# Reshaping a nanobody against an IS200-like transposase protein

Target sequence: MPRKPRSKSPTGYFHVTLRGNGGQLLFDDAEDRIALLQILDAILPKHNIELIAWCLMGNHIHLLIDDPDDRKSDAMHAIAVSYAGRYNARTGHIGHVFQERFWDSPIKSEEYLLEAIRYIHLNPQKAGLAAYHEYPWSSHREYLMSARSRPHVTGSVVDILFPTPRSYLQLMESAPSLPYRPSATAKVREEDLCEFGTAIVQSVAGCAPTELKSISKALRNEAILALRKEGLTIKQVQLLTGLGTWIIKNAA

Starting nanobody (VHH): EVQLLESGGGLVQPGGSLRLSCAASGRISSFILMAWFRQAPGKERELVSEITSYGTTAYADSVKGRFTISRDNSKNTLYLQMNSLKPEDTAVYYCNAFRYGGPGYAEYWGQGTLVTVSS

In silico complex, binder last:
Amino acid sequence: MPRKPRSKSPTGYFHVTLRGNGGQLLFDDAEDRIALLQILDAILPKHNIELIAWCLMGNHIHLLIDDPDDRKSDAMHAIAVSYAGRYNARTGHIGHVFQERFWDSPIKSEEYLLEAIRYIHLNPQKAGLAAYHEYPWSSHREYLMSARSRPHVTGSVVDILFPTPRSYLQLMESAPSLPYRPSATAKVREEDLCEFGTAIVQSVAGCAPTELKSISKALRNEAILALRKEGLTIKQVQLLTGLGTWIIKNAA
Amino acid sequence: EVQLLESGGGLVQPGGSLRLSCAASGRISSFILMAWFRQAPGKERELVSEITSYGTTAYADSVKGRFTISRDNSKNTLYLQMNSLKPEDTAVYYCNAFRYGGPGYAEYWGQGTLVTVSS
Repeated sequence: MPRKPRSKSPTGYFHVTLRGNGGQLLFDDAEDRIALLQILDAILPKHNIELIAWCLMGNHIHLLIDDPDDRKSDAMHAIAVSYAGRYNARTGHIGHVFQERFWDSPIKSEEYLLEAIRYIHLNPQKAGLAAYHEYPWSSHREYLMSARSRPHVTGSVVDILFPTPRSYLQLMESAPSLPYRPSATAKVREEDLCEFGTAIVQSVAGCAPTELKSISKALRNEAILALRKEGLTIKQVQLLTGLGTWIIKNAA
Repeated sequence: EVQLLESGGGLVQPGGSLRLSCAASGRISSFILMAWFRQAPGKERELVSEITSYGTTAYADSVKGRFTISRDNSKNTLYLQMNSLKPEDTAVYYCNAFRYGGPGYAEYWGQGTLVTVSS
């Protein structure tokens, strides 16, 4: 019996984000990025964690993991300490490289697992760094390799999700079918607000967000509650829907 | 501009073998996925086999163990070795390729080559 059951994730999968302290850049060059990947390769298996997907942004890292033993806190700490030690020794930097807390989002279902993979691999493109397939510091290319040939991805679920390389490419070229955000505590970014919120309102009420004022009070309020449950602030809901704050606050 | 040209189709008896070729015109150094599809009369086009630029292959269950996909990047040519052919393998076989081309990808199709398996 596991010492610490995984009550927060019915799938055992988590989307984890490690951020630079004060938003600082984590990597000076390719050698720093390679060092981080080598640290992942060494530490994750020691904690019985499988890596499903990854992306190394300039000031943060996305990881999608299978953590059956609830060891991610210990693993992320070990990764952060090991990388910071190497970075600081090389550069003379003093202090923390990463924020003390990492962010995690439990994956609710296999459908949300697919959306997390898309999100992670598209992240450099959404940030304006490169087309997702041109960015060298993500697991995108590993999804076109056999499991044996993957340098960092170890999660066997990848082959279950994508029995053919074409099935993976079809995911990457398709529109999201579900709203996805990596953490309930992270603010929805302004550039994502319309798409994310529209998907929620369409799913719940079958209409555009600006049409909520014209439908039944019960269905309008259900959509507002869904938006709030997914982490939109009252101001974000107001911006998206045009509804008054009184209506939004009193939807319950 | 890329054109895909299949060859090697023809009439063969059950149990026989054929090798299909798909030659690409122009520069194709970056095809990330190439495939063979087939379409029998009155049926929908179906995937037969595919191969990534990393050499990873996949096969339809109906052809596993009988068909082998391969690519020769130096010749810009995709192959399908078809052994132990059955009448059910009778179809027009199409070459398919994906290449990244700007913000997304570009998909290319050949015109097809007919394979008939009949005594």

The target was a transposase IS200-like domain-containing protein from Coriobacteriia, possibly just one domain of it. All structures and binding outcomes here were computed predictions, not measurements. Numbering runs sequentially along each chain.

The site was largely helical, including target residues H133, H140, R141, L144, P165, R166, L169 and E173, with M145, S146 and T164 in loops. The nanobody met it with all three CDRs and framework residue F37. Each design was compared with the parent sequence, the best found up to then.

## 1. L33E

The L33E variant was predicted to bind less strongly than the parent sequence. In CDR1, L33 had rested against target R166 and L169. The variant could not be placed reliably, but a charge probably suited this partly greasy spot poorly, even beside an arginine.

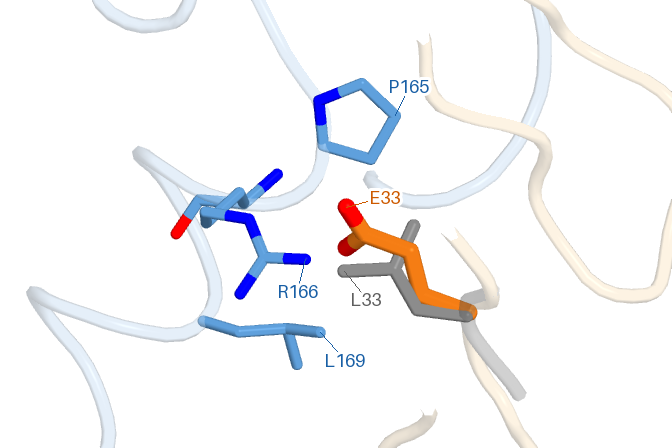
L33E overlaid on the parent's pose near target P165, R166 and L169, with the old side chain gray, the new one orange and target residues blue. In every panel, a dashed line is a polar contact in that particular model; a bond that most other predictions lack is treated as absent in the text.

## 2. E107D

E107D, in CDR3, was expected to leave the binder just as able to bind. E107 had only grazed target R166, whereas the shorter aspartate formed a salt bridge with it. That pairing brought no evident gain, and E107 stayed.

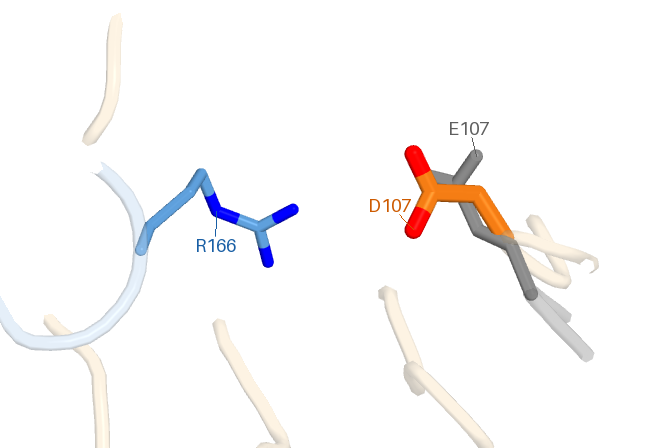
E107D beside target R166.

## 3. Y100R

With Y100R, predicted affinity was lower. Y100, in CDR3, had leaned on target H133 and hydrogen-bonded to H140. No dependable pose emerged, though a flexible cation was plausibly a poor substitute for a phenol ring among histidines.

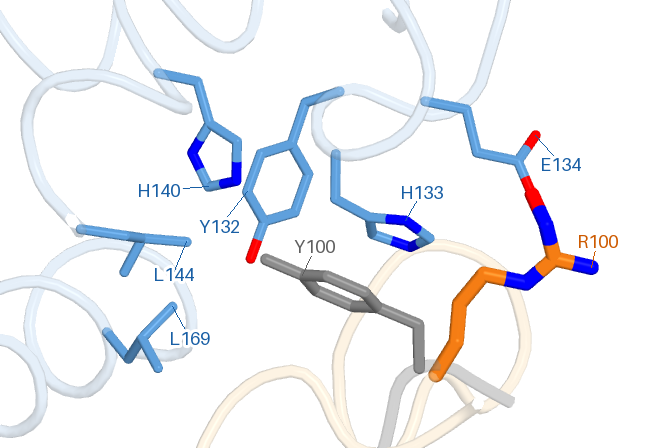
Y100R near target Y132, H133 and H140.

## 4. Y100T

With Y100T, the modelled association seemed to deteriorate, and the pose was uncertain. Threonine kept a hydroxyl but was probably too short to span target H133 and H140 as tyrosine had.

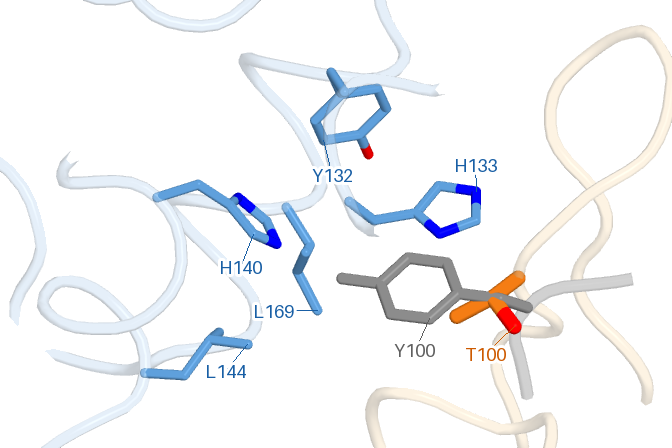
Y100T near target H133, H140 and L144.

## 5. E50F

Computed affinity following E50F turned out far lower. E50, in CDR2, had touched target P165 and held R166 by both a salt bridge and a backbone hydrogen bond. The variant had no trustworthy pose, but a phenyl ring could supply neither polar interaction.

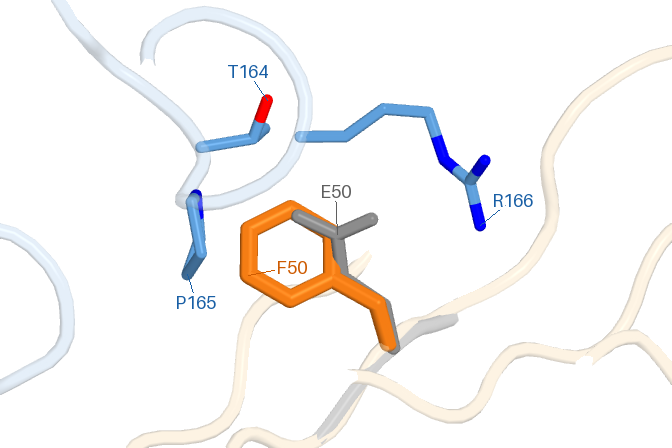
E50F overlaid on the parent's pose beside target T164, P165 and R166.

## 6. G102Q

Bearing G102Q in CDR3, the binder was predicted to bind with about the same strength. Glycine had brushed target H133, and glutamine found no lasting partner. The position apparently tolerated a side chain without using it, and G102 remained.

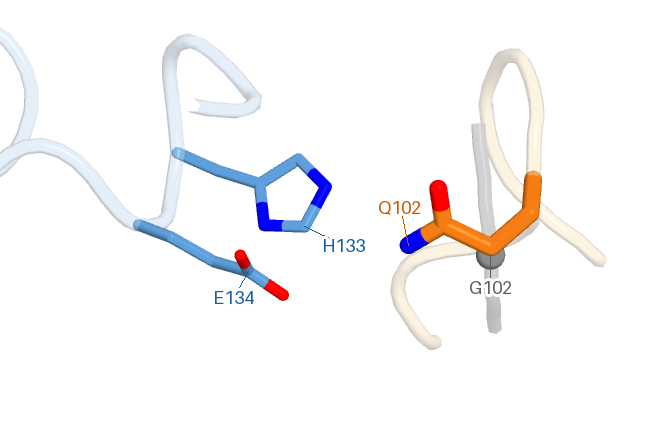
G102Q near target H133 and E134.

## 7. L33I and Y105N

The variant with L33I and Y105N appeared, in the model, to bind less strongly. L33I altered the branching of a side chain against target R166 and L169, while Y105N removed a CDR3 ring lying on target E173. The pose was unresolved, and neither change could be blamed individually.

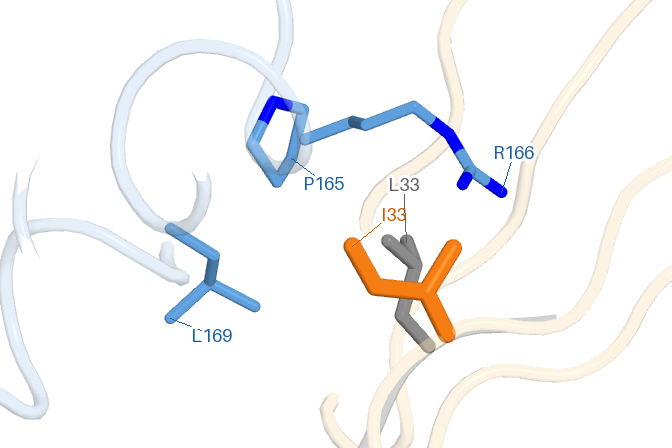
L33I beside target P165, R166 and L169.

## 8. A35Y

A35Y was predicted to leave the binder less able to bind. This CDR1 alanine had sat just within reach of target R166. Tyrosine may have crowded the arginine, although no reliable structure confirmed it.

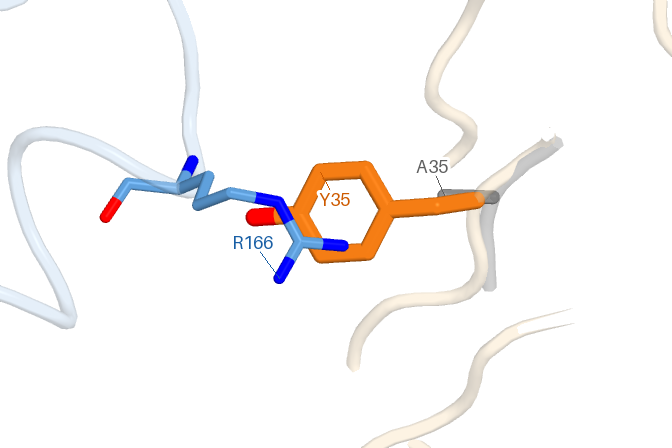
A35Y overlaid on the parent's pose beside target R166.

## 9. F98L

For F98L, predicted affinity was far higher. F98, in CDR3, had pressed against target R166, whereas leucine only skimmed R166 and L169. Elsewhere, the backbone of binder G102 gained a hydrogen bond to target H133.

Lighter contact did not by itself explain so large a gain. Perhaps removing the ring relieved crowding and let CDR3 settle. This design became the parent sequence.

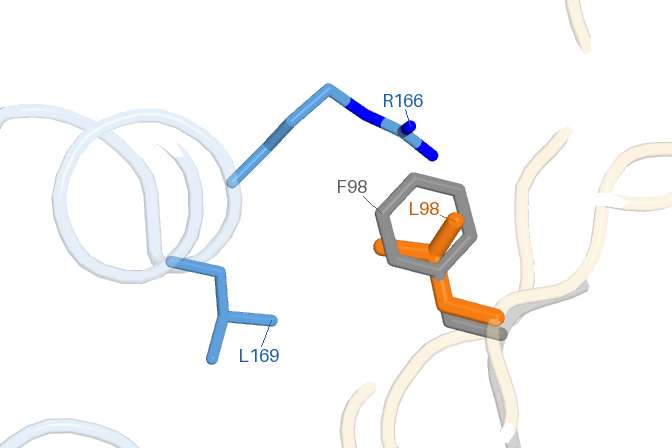
F98L beside target R166 and L169.

## 10. Y105I

With Y105I, the computed association seemed to improve. Tyrosine had contacted only target E173. Isoleucine lay against both L169 and E173, and its backbone hydrogen-bonded to E173. A compact hydrophobic group likely fitted the exposed leucine while letting the main chain approach. Y105I was carried forward alongside F98L.

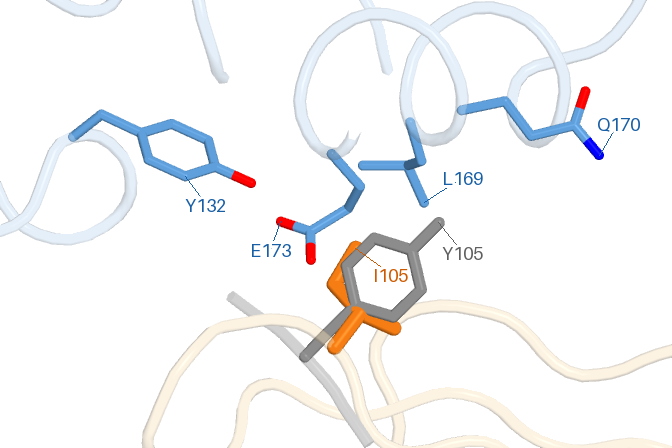
Y105I near target Y132, L169, Q170 and E173.

## 11. I105N

Predicted affinity following I105N turned out far lower. Asparagine still touched and hydrogen-bonded to target E173, but the contact with L169 disappeared. Binder Y54 gained a hydrogen bond to target R141, and binder Y100 reached target Y132, without compensating. Nonpolar cover of L169 seemed to matter more than added polar contacts, so I105 stayed.

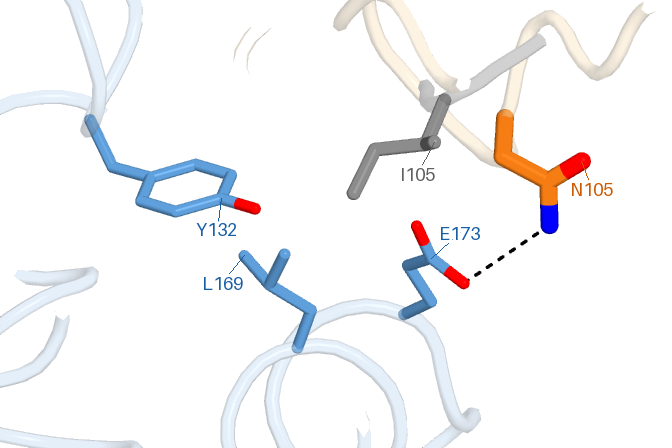
I105N near target Y132, L169 and E173.

## 12. Y100L and I105R

Bearing Y100L and I105R, the binder was expected to bind much less strongly. L100 kept contact with target H133 but lost the hydrogen bond to H140. R105 gave up target L169 and the backbone bond to E173, scarcely reaching that glutamate despite its opposite charge. Either loss, or both, could have been responsible.

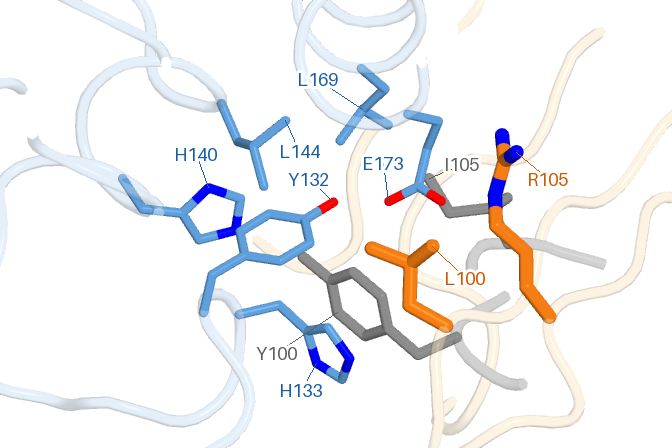
Y100L and I105R near target H133, H140, L169 and E173.

## 13. T56Y and N96E

The variant with T56Y and N96E was predicted to bind more strongly than the parent sequence. In CDR2, T56 had touched target M145 and S146 and hydrogen-bonded to the backbones of L144 and S146. Tyrosine traded those bonds for broader packing across L144, M145, S146 and P165, a largely nonpolar surface suited to a ring.

In CDR3, N96E turned a hydrogen bond with target R166 into a salt bridge. Binder E107, which by then had its own salt bridge to R166, lost it. The contributions of the two changes could not be separated, and both entered the parent sequence.

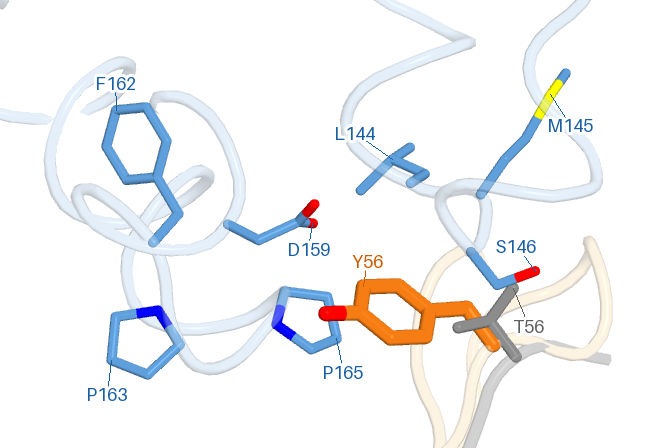
T56Y beside target L144, M145, S146 and P165.

## 14. L33K

L33K was predicted to leave the binder far less able to bind. L33 had nestled against target P165, R166 and L169. The variant's placement was uncertain, but lysine would have brought a positive charge next to the arginine. Since glutamate had also fared poorly, the position seemed to prefer an uncharged, hydrophobic residue.

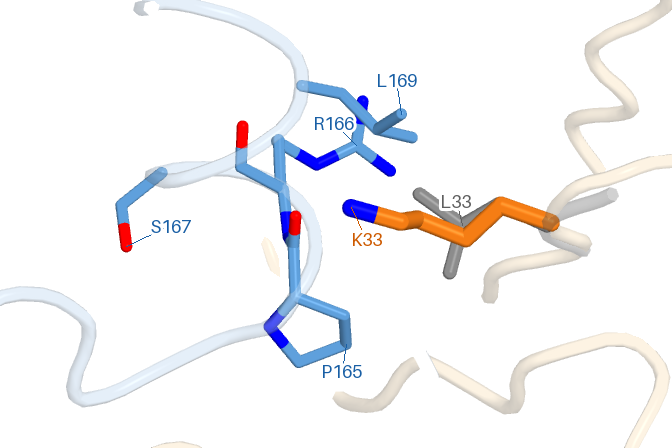
L33K overlaid on the parent's pose beside target P165, R166 and L169.

## 15. E50D and Y100R

With E50D and Y100R, predicted affinity was far lower, and no convincing pose was found. Aspartate kept the charge of E50 but may have lacked the reach to hold both the side chain and backbone of target R166. Arginine removed the tyrosine that had engaged target H133 and H140. Because Y100R had already been unfavorable alone, the effect of E50D remained unclear.

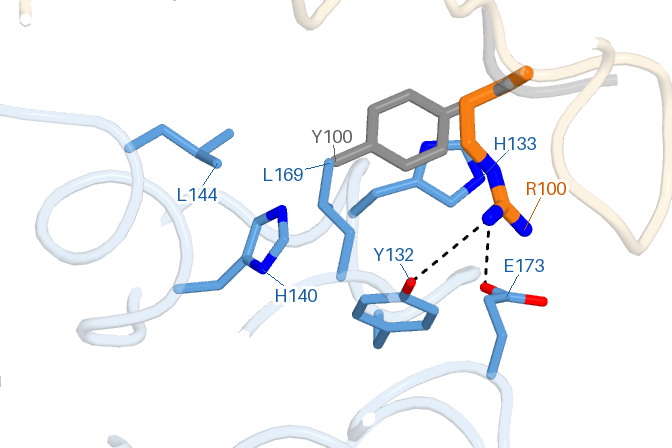
Y100R near target H133, H140 and L169.

## What the predictions favored

The best design carried T56Y, N96E, F98L and Y105I. Its modelled interface was confident, and it was predicted to bind far more strongly than the starting nanobody.

Final sequence: EVQLLESGGGLVQPGGSLRLSCAASGRISSFILMAWFRQAPGKERELVSEITSYGYTAYADSVKGRFTISRDNSKNTLYLQMNSLKPEDTAVYYCEALRYGGPGIAEYWGQGTLVTVSS

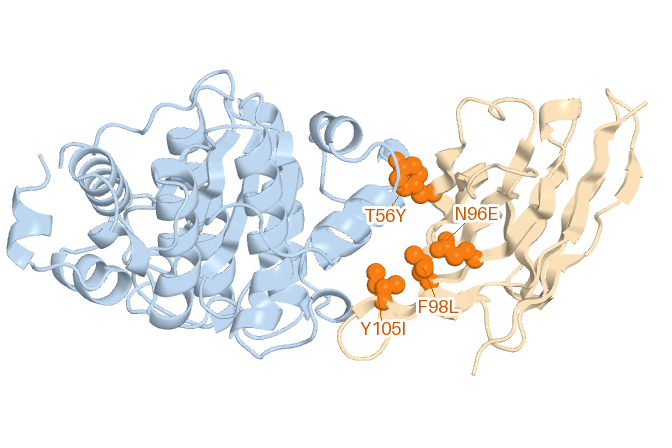
The final complex, with the target pale blue, the binder pale orange and side chains that differ from the start as orange spheres.

The predictions favored a binder built around target R166, with glutamate at binder position 50 and F37 packed alongside. E96 added a salt bridge and Y56 covered the target's L144–P165 patch, though these two were supported only as a pair. Binder T52, Y54 and A58 also contacted that side of the site but were never varied.

Target L169 favored aliphatic neighbors: binder L33 and I105, with the untested I32 beside it too. The target's H133 and H140 were best served by tyrosine at binder position 100, which offered both a ring and a hydroxyl.

On the binder, the predictions argued against aromatic bulk at 35, 50 and 98, where alanine, glutamate and leucine did better. They also disfavored either charge at 33, a polar replacement for I105, and giving up Y100. An extra salt bridge or hydrogen bond did not by itself guarantee better predicted binding.